The binder covers a mostly helical face of a heavy-metal-associated domain-containing protein from a Myxococcales bacterium. This surface runs from a pair of cysteines, along a helix bearing lysine and arginine, to a neighbouring stretch of glycine and alanine where the backbone lies exposed.

Target sequence: MTTTIHEVHGMTCGGCVNTLTKALERAFPEAKVKVTLEGGRAELEGPHEPAKVAEVVEGAGFDYAGPLEA

Starting design, an 83-residue minibinder: SDEEEEAAREIIEEILAMAEEAIAEAKSSDLDEEEREEFLELFEVLREEAREADDREEARSLLKLFIRISRNFKEAVRRARRS

This is the structural model for those sequences.
Amino acid sequence: MTTTIHEVHGMTCGGCVNTLTKALERAFPEAKVKVTLEGGRAELEGPHEPAKVAEVVEGAGFDYAGPLEA
Amino acid sequence: SDEEEEAAREIIEEILAMAEEAIAEAKSSDLDEEEREEFLELFEVLREEAREADDREEARSLLKLFIRISRNFKEAVRRARRS
Repeated sequence: MTTTIHEVHGMTCGGCVNTLTKALERAFPEAKVKVTLEGGRAELEGPHEPAKVAEVVEGAGFDYAGPLEA
Repeated sequence: SDEEEEAAREIIEEILAMAEEAIAEAKSSDLDEEEREEFLELFEVLREEAREADDREEARSLLKLFIRISRNFKEAVRRARRS
């Protein structure tokens, strides 16, 4: 079980949050995804490749700002 | 106000029209199946979020996001054609 937290820029509304959430859930179907508008964070709990998260975030239209300490 | 509601509605209608075009383009694109489905889902989610939006700031945020995803899509299509 792996938990990672990521800083994401460019999320400015609830629709942005839902868009990123769906993208992450599609890419990491075995992980639990929590995206938070305040503070611009994406948290993944469960099986996933942390390095792939940046690609998914950028592909969904947001700016990946790096991993945060869990 | 009537002016803010009108502005939001205009932005939303534009997003909806562009999303329908983007979905059709993604379905007929040269992208491989996995990448095509990724863009289809992004555009479909944006379409649904736009249908539910009711204020100008949310509509603007969604428009900005649509433009960025559309850029990513066009770049991916160009890349696929060069391969």

The binder meets this face with its second and third helices. All structures and changes in binding described here are predictions, not measurements.

## Variant 1

Three swaps are made to the binder: Glu4 to Asp, Ser61 to Asp and Asn72 to Val. The predicted outcome is a large decline in binding from the starting design. Position 4 is off the interface, and Asp61 keeps the serine's hydrogen bond to target Thr12. The likeliest cause is Val72, whose side chain cannot replace the asparagine's hydrogen bonds to the backbone of target Glu58 and Gly59.

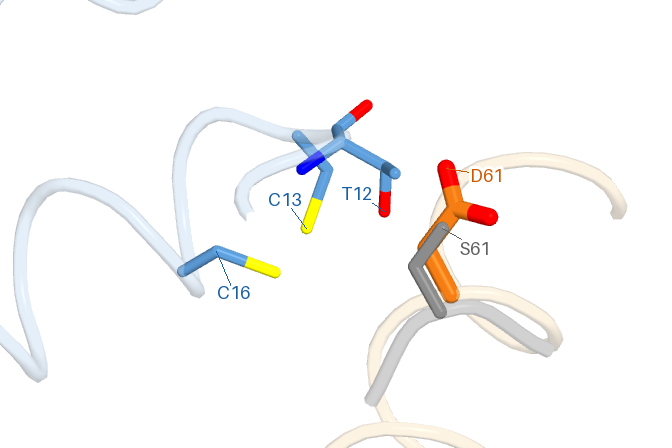
Ser61 to Asp, with the old side chain gray, the new one orange, and target Thr12, Cys13 and Cys16 blue. Dashes in these pictures mark polar contacts in a single prediction; the text counts only contacts that most of the models share.

## Variant 2

When you swap Glu38 to Asp, Val45 to Ile and Leu62 to Asn, predicted affinity falls sharply. In the starting design, Val45 rests against target Thr19 and Lys22, and Leu62 covers target Cys13 and Gly15. The variant cannot be placed reliably, so its contacts are unknown, but a polar asparagine may be a poor substitute for that leucine.

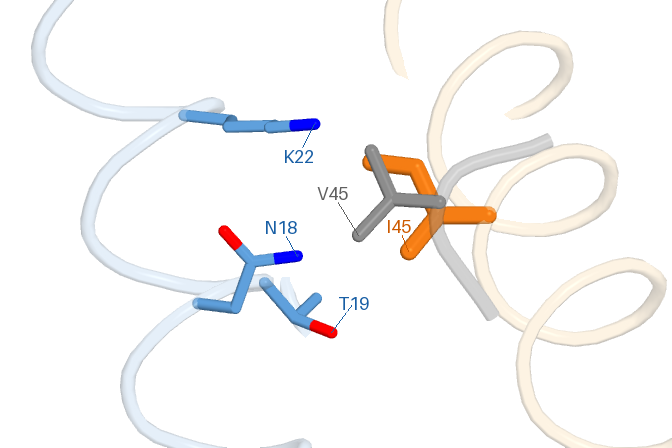
Val45 to Ile beside target Asn18, Thr19 and Lys22.

## Variant 3

Relative to the starting design, a binder with Glu34 to Asp, Glu37 to Lys and Glu41 to Gln is predicted to bind about the same. Positions 34 and 37 only graze target Arg26, before and after. Gln41 gives up a salt bridge to that arginine but stays against it, and adds packing and a backbone hydrogen bond with target Lys22. The trade may be an even one, and the swaps are not kept.

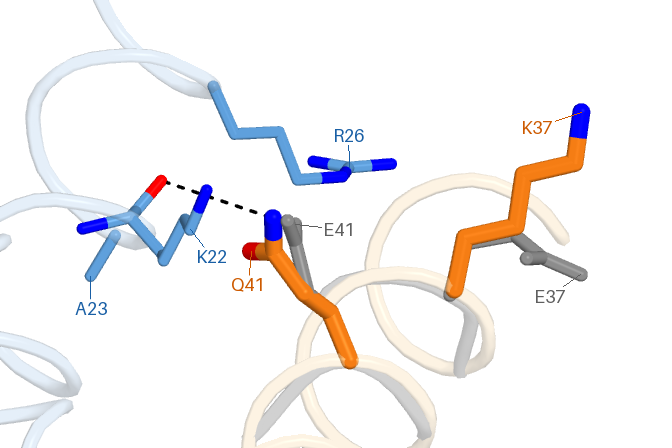
Glu41 to Gln and Glu37 to Lys near target Lys22, Ala23 and Arg26.

## Variant 4

With Glu38 to Asp, Val45 to Asn and Ile69 to Ser in place, the binder is expected to bind far worse. No dependable bound structure emerges. Val45 on target Thr19 and Ile69 on target Ala60 both give way to polar residues, which plausibly weakens the nonpolar packing of both contact helices at once.

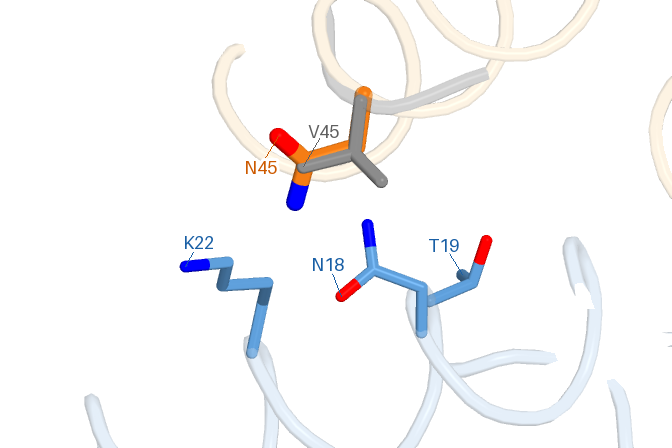
Val45 to Asn, overlaid on the earlier design's pose, with target Asn18, Thr19 and Lys22.

## Variant 5

The binder takes Glu38 to Trp, Leu62 to Trp and Arg68 to Asn. The computed outcome is a steep decline in binding. Its position on the target becomes uncertain. Tryptophan may be too bulky where Leu62 meets target Gly15, and a neutral asparagine cannot reproduce Arg68's salt bridge to target Asp63, but these effects cannot be separated.

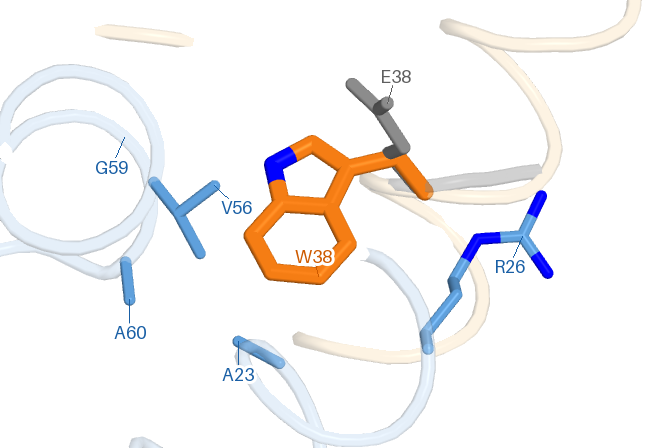
Glu38 to Trp, superimposed on the earlier design's pose, near target Ala23, Arg26 and Ala60.

## Variant 6

When you introduce Glu3 to Arg, Glu38 to Thr and Asn72 to Thr, modelled affinity drops a long way. Position 3 stays off the target, and position 38 still only brushes target Arg26. Thr72, however, loses the hold on the backbone of target Glu58 and Gly59. Alongside variant 1, this suggests that the reach and hydrogen bonding of the asparagine amide matter.

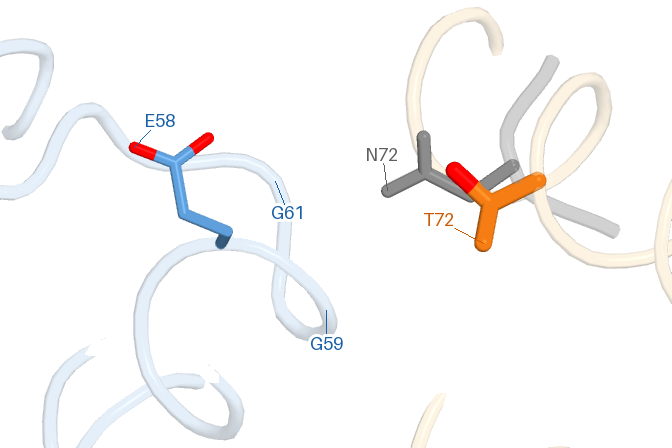
Asn72 to Thr beside target Glu58, Gly59 and Gly61.

## Variant 7

Against the starting design, still the best design so far, Glu34 to Asp, Leu62 to Phe and Ile69 to Ser give much weaker predicted binding. The complex is too uncertain to show contacts. A rigid ring may fit target Cys13 and Gly15 less well than leucine, while serine offers little to cover target Ala60.

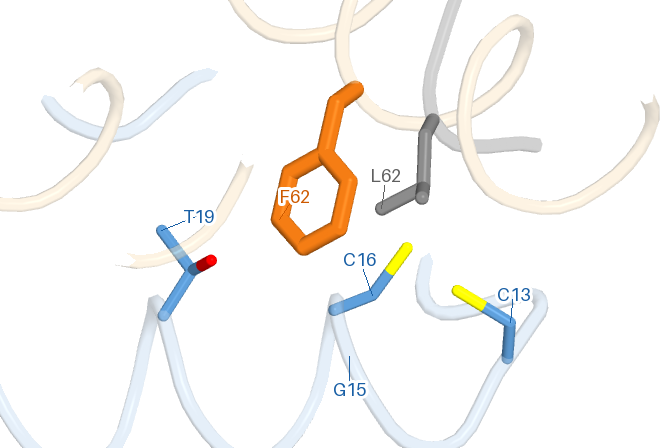
Leu62 to Phe with target Cys13, Gly15, Cys16 and Thr19.

## Variant 8

With Glu41 to Phe, Glu52 to Lys and Arg56 to Ala in place, the binder is predicted to bind better. Phe41 forgoes the salt bridge and lies against both target Lys22 and Arg26, whose long side chains can offer a ring a good packing surface. Lys52 now grazes target Asn18, and position 56 remains out of contact. The binder's Asn72 loses its bond to target Gly59 but keeps the one to target Glu58. The ring is the likeliest source of the gain, though it is not tested alone. All three swaps carry forward in the best design so far.

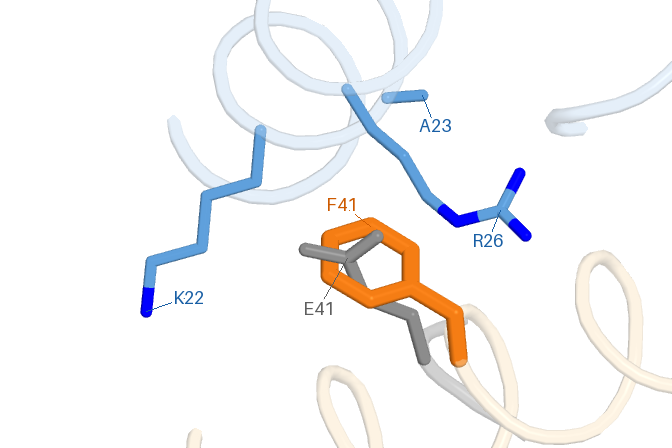
Glu41 to Phe beside target Lys22, Ala23 and Arg26.

## Variant 9

The swaps are Glu13 to Gly, Glu38 to Thr and Ser61 to Asp. Predicted binding is essentially unchanged from variant 8. Thr38 gains a hydrogen bond to target Arg26, and Asp61 keeps the bond to target Thr12 while also packing against it. Gly13 makes no contact, but glycine tends to destabilize helices and could mask a gain. None of these swaps is adopted here.

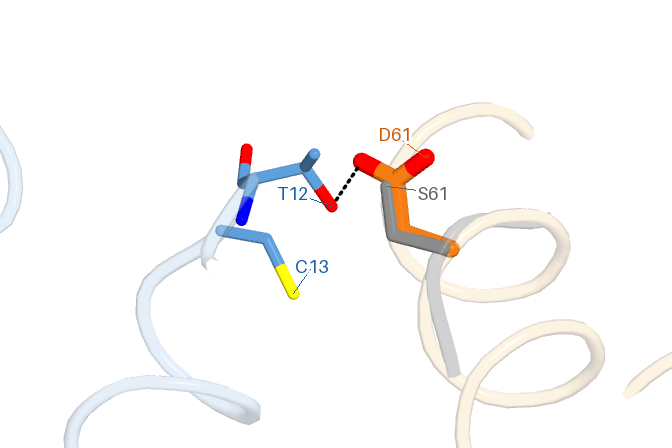
Ser61 to Asp next to target Thr12 and Cys13.

## Variant 10

When you put Glu34 to Tyr, Leu62 to Arg and Ile69 to Met into the binder, computed affinity falls steeply. Arg62 only skims target Cys13 and Gly15, where leucine sits snugly, and Tyr34 leaves target Arg26. Met69 covers target Gly59 as well as Ala60, and the binder's Glu38 gains a salt bridge to target Arg26. The lost packing at position 62 may outweigh these additions.

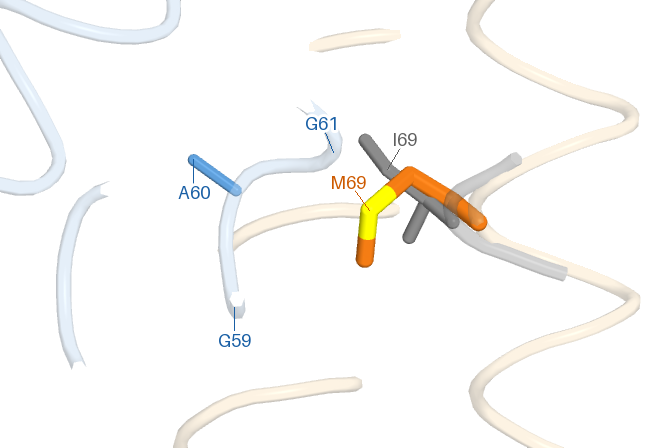
Ile69 to Met with target Gly59, Ala60 and Gly61.

## Variant 11

Relative to the best design so far, a binder with Val45 to Ser, Leu62 to Trp and Arg68 to Thr is predicted to bind far worse. Ser45 loses steady contact, and Thr68 lacks the arginine's hydrogen bond to the backbone of target Gly61. Trp62 reaches target Cys16, but the binder's Glu49, Ser61 and Leu65 lose packing on target Gly15, Cys13 and Cys16, respectively. The large ring may lift its neighbours away, despite new contacts from Glu38 to target Arg26 and from Phe41 to target Ala23.

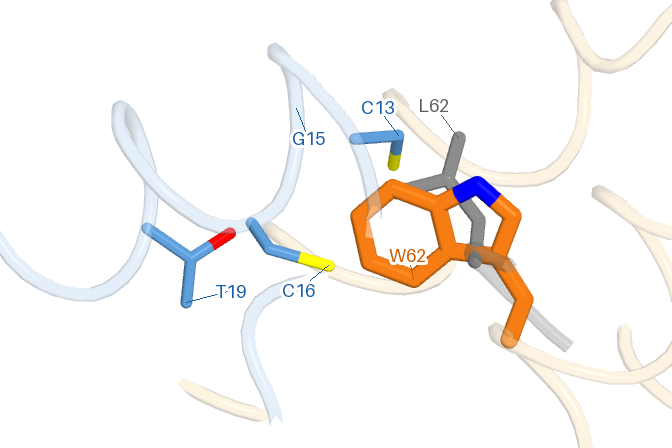
Leu62 to Trp among target Cys13, Gly15, Cys16 and Thr19.

## Variant 12

Carrying Glu49 to Gln, Leu62 to Tyr and Ile69 to Leu, the binder is expected to bind much more weakly. Gln49 keeps its packing but loses the hydrogen bond to target Asn18, while Leu69 still covers target Ala60. Tyr62 adds a bond to the backbone of target Gly15, yet the binder's Leu65 again parts from target Cys16. This too suggests that a ring at 62 disturbs the fit around it.

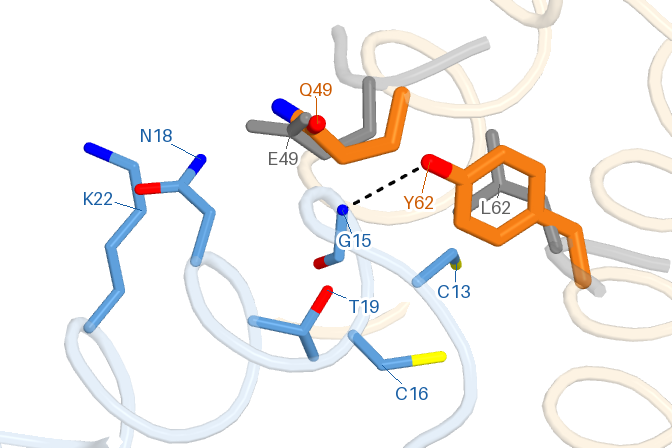
Glu49 to Gln and Leu62 to Tyr near target Cys13, Gly15, Cys16 and Asn18.

## Variant 13

The binder receives Phe41 to Ala, Lys52 to Arg and Arg68 to Asn. The modelled outcome is a large loss of binding. Ala41 still meets target Arg26 but no longer reaches target Lys22. Arg52 remains marginal, and Asn68 preserves both the packing and the backbone bond at target Gly61. Removing the ring is the clearest explanation, although losing the charge at 68 may contribute.

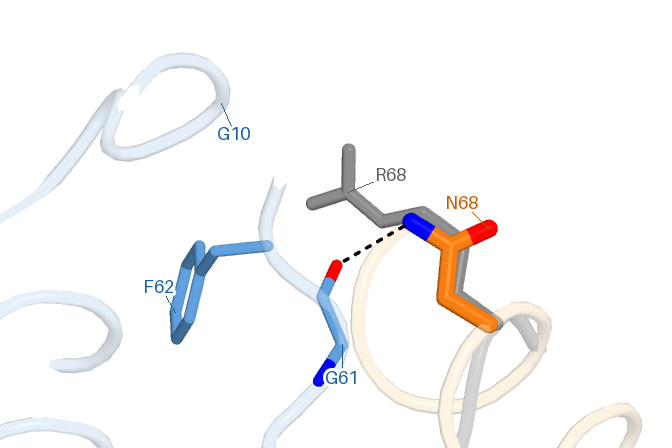
Arg68 to Asn with target Gly10, Gly61 and Phe62.

## Variant 14

When you swap the binder's Glu34 to Ala, Glu58 to Lys and Asn72 to His, predicted affinity drops sharply. Position 34 stays peripheral, but His72 loses the hydrogen bond to the backbone of target Glu58. Lys58 makes only slight contact with target Cys13, and the binder's Leu62 also comes away from that cysteine. Both ends of the third helix's contact strip appear to loosen.

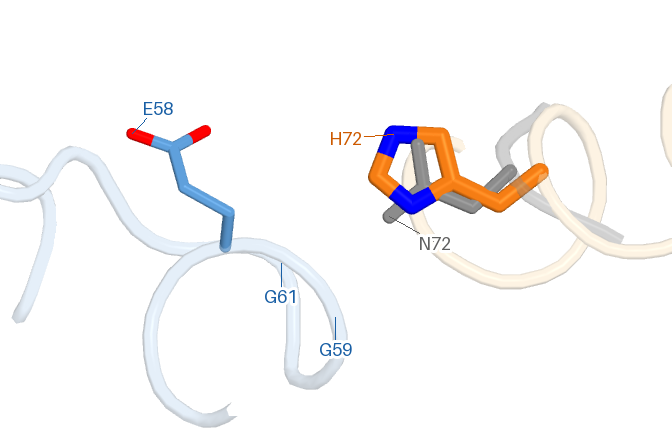
Asn72 to His beside target Glu58, Gly59 and Gly61.

## Variant 15

Compared with the best design so far, Glu49 to Tyr, Arg68 to Phe and Ile69 to Leu give far poorer predicted binding. No trustworthy bound arrangement results. The two rings replace side chains that hydrogen-bond to target Asn18 and the backbone of target Gly61, so the loss of those polar links is a possible cause.

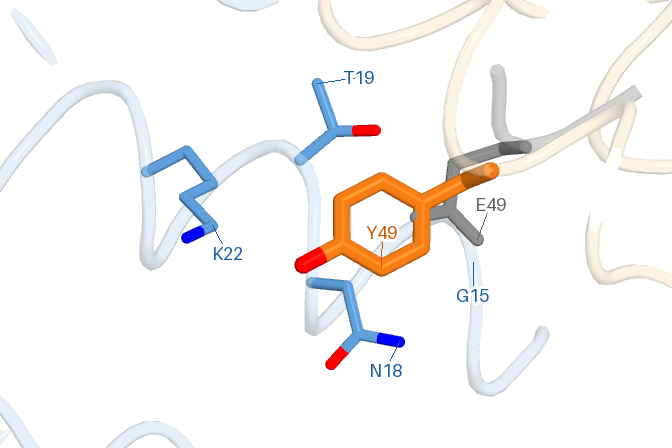
Glu49 to Tyr with target Gly15, Asn18, Thr19 and Lys22.

## Variant 16

With Glu49 to Tyr, Glu58 to Ile and Asn72 to Gln in place, the binder is expected to bind far less well. Again its placement is unreliable. The original residues engage target Asn18, Cys13 and the Glu58 backbone, respectively, and without new contacts to inspect, no single swap can be blamed.

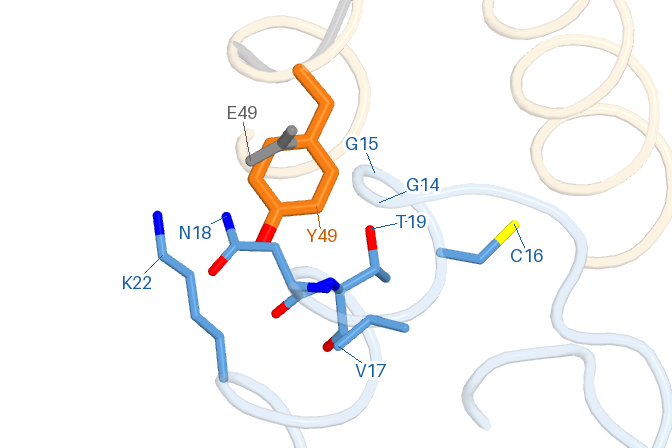
Glu49 to Tyr, laid over the earlier design's pose, near target Gly15, Asn18, Thr19 and Lys22.

## Variant 17

Three swaps are made: Asp2 to Pro, Glu38 to Thr and Phe66 to Leu. The predicted outcome is an improvement in binding over variant 8, and all three are kept. Thr38 turns a glancing contact with target Arg26 into a hydrogen bond. The same bond appears in variant 9 without a net gain, so it may not be the whole explanation. Positions 2 and 66 make no steady contact before or after, and any contribution from them presumably comes through the binder's own fold.

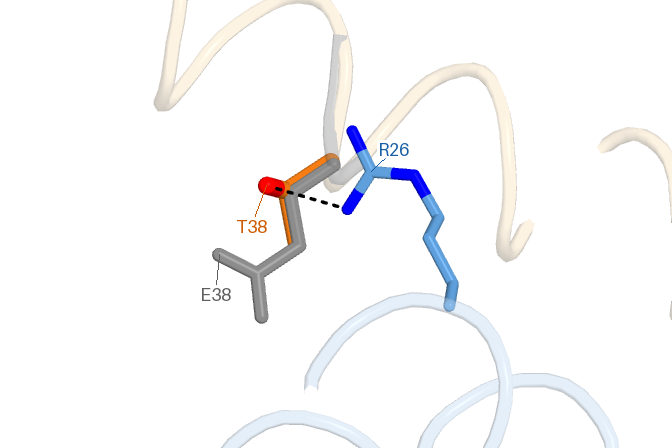
Glu38 to Thr beside target Arg26.

## The resulting design

Variant 17 is the best overall, with predicted binding far better than that of the starting design. It carries Asp2 to Pro, Glu38 to Thr, Glu41 to Phe, Glu52 to Lys, Arg56 to Ala and Phe66 to Leu, and its interface is modelled with confidence.

Final sequence: SPEEEEAAREIIEEILAMAEEAIAEAKSSDLDEEERETFLFLFEVLREEARKADDAEEARSLLKLLIRISRNFKEAVRRARRS

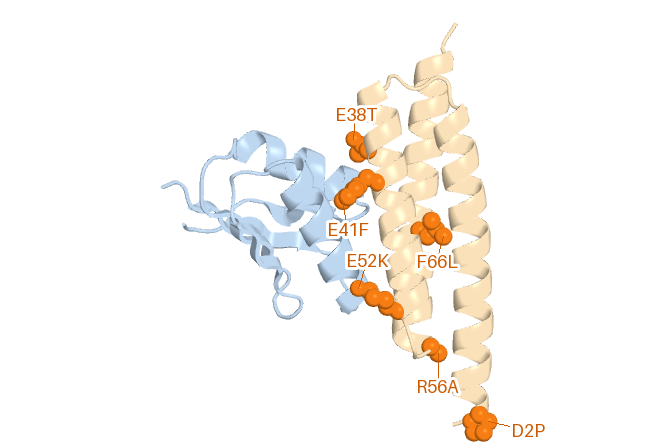
The whole final complex, with the target pale blue, the binder pale orange and the side chains that differ from the start as orange spheres.

The predictions favor a centre of aliphatic side chains: Leu42 and Ile69 on target Ala60, Val45 on target Thr19 and Lys22, Leu62 on target Cys13 and Gly15, and Leu65 across target Cys16, Thr19, Gly61 and Phe62. Around it they favor polar partners: Glu49 for target Asn18, Glu58 for target Cys13 and the Gly15 backbone, Ser61 for target Thr12, Arg68 for target Gly61 and Asp63, and Asn72 for the backbone of target Glu58.

The target's basic edge appears to leave the most room for change. The favored combination there is an aromatic ring at binder position 41, spanning target Lys22 and Arg26, and a small hydrogen-bonding residue at 38. The binder's Lys52 ends up near the like charge of target Lys22, so its presence is no evidence that it helps.

Because the swaps come in groups, the cautions are inferences. The predictions argue against aromatic, polar or charged replacements for Leu62, polar residues at 45 or 69, and shrinking Phe41 to alanine. They also favor leaving Glu49, Glu58, Arg68 and Asn72 in the binder, since every variant that replaces one of them has much weaker predicted binding.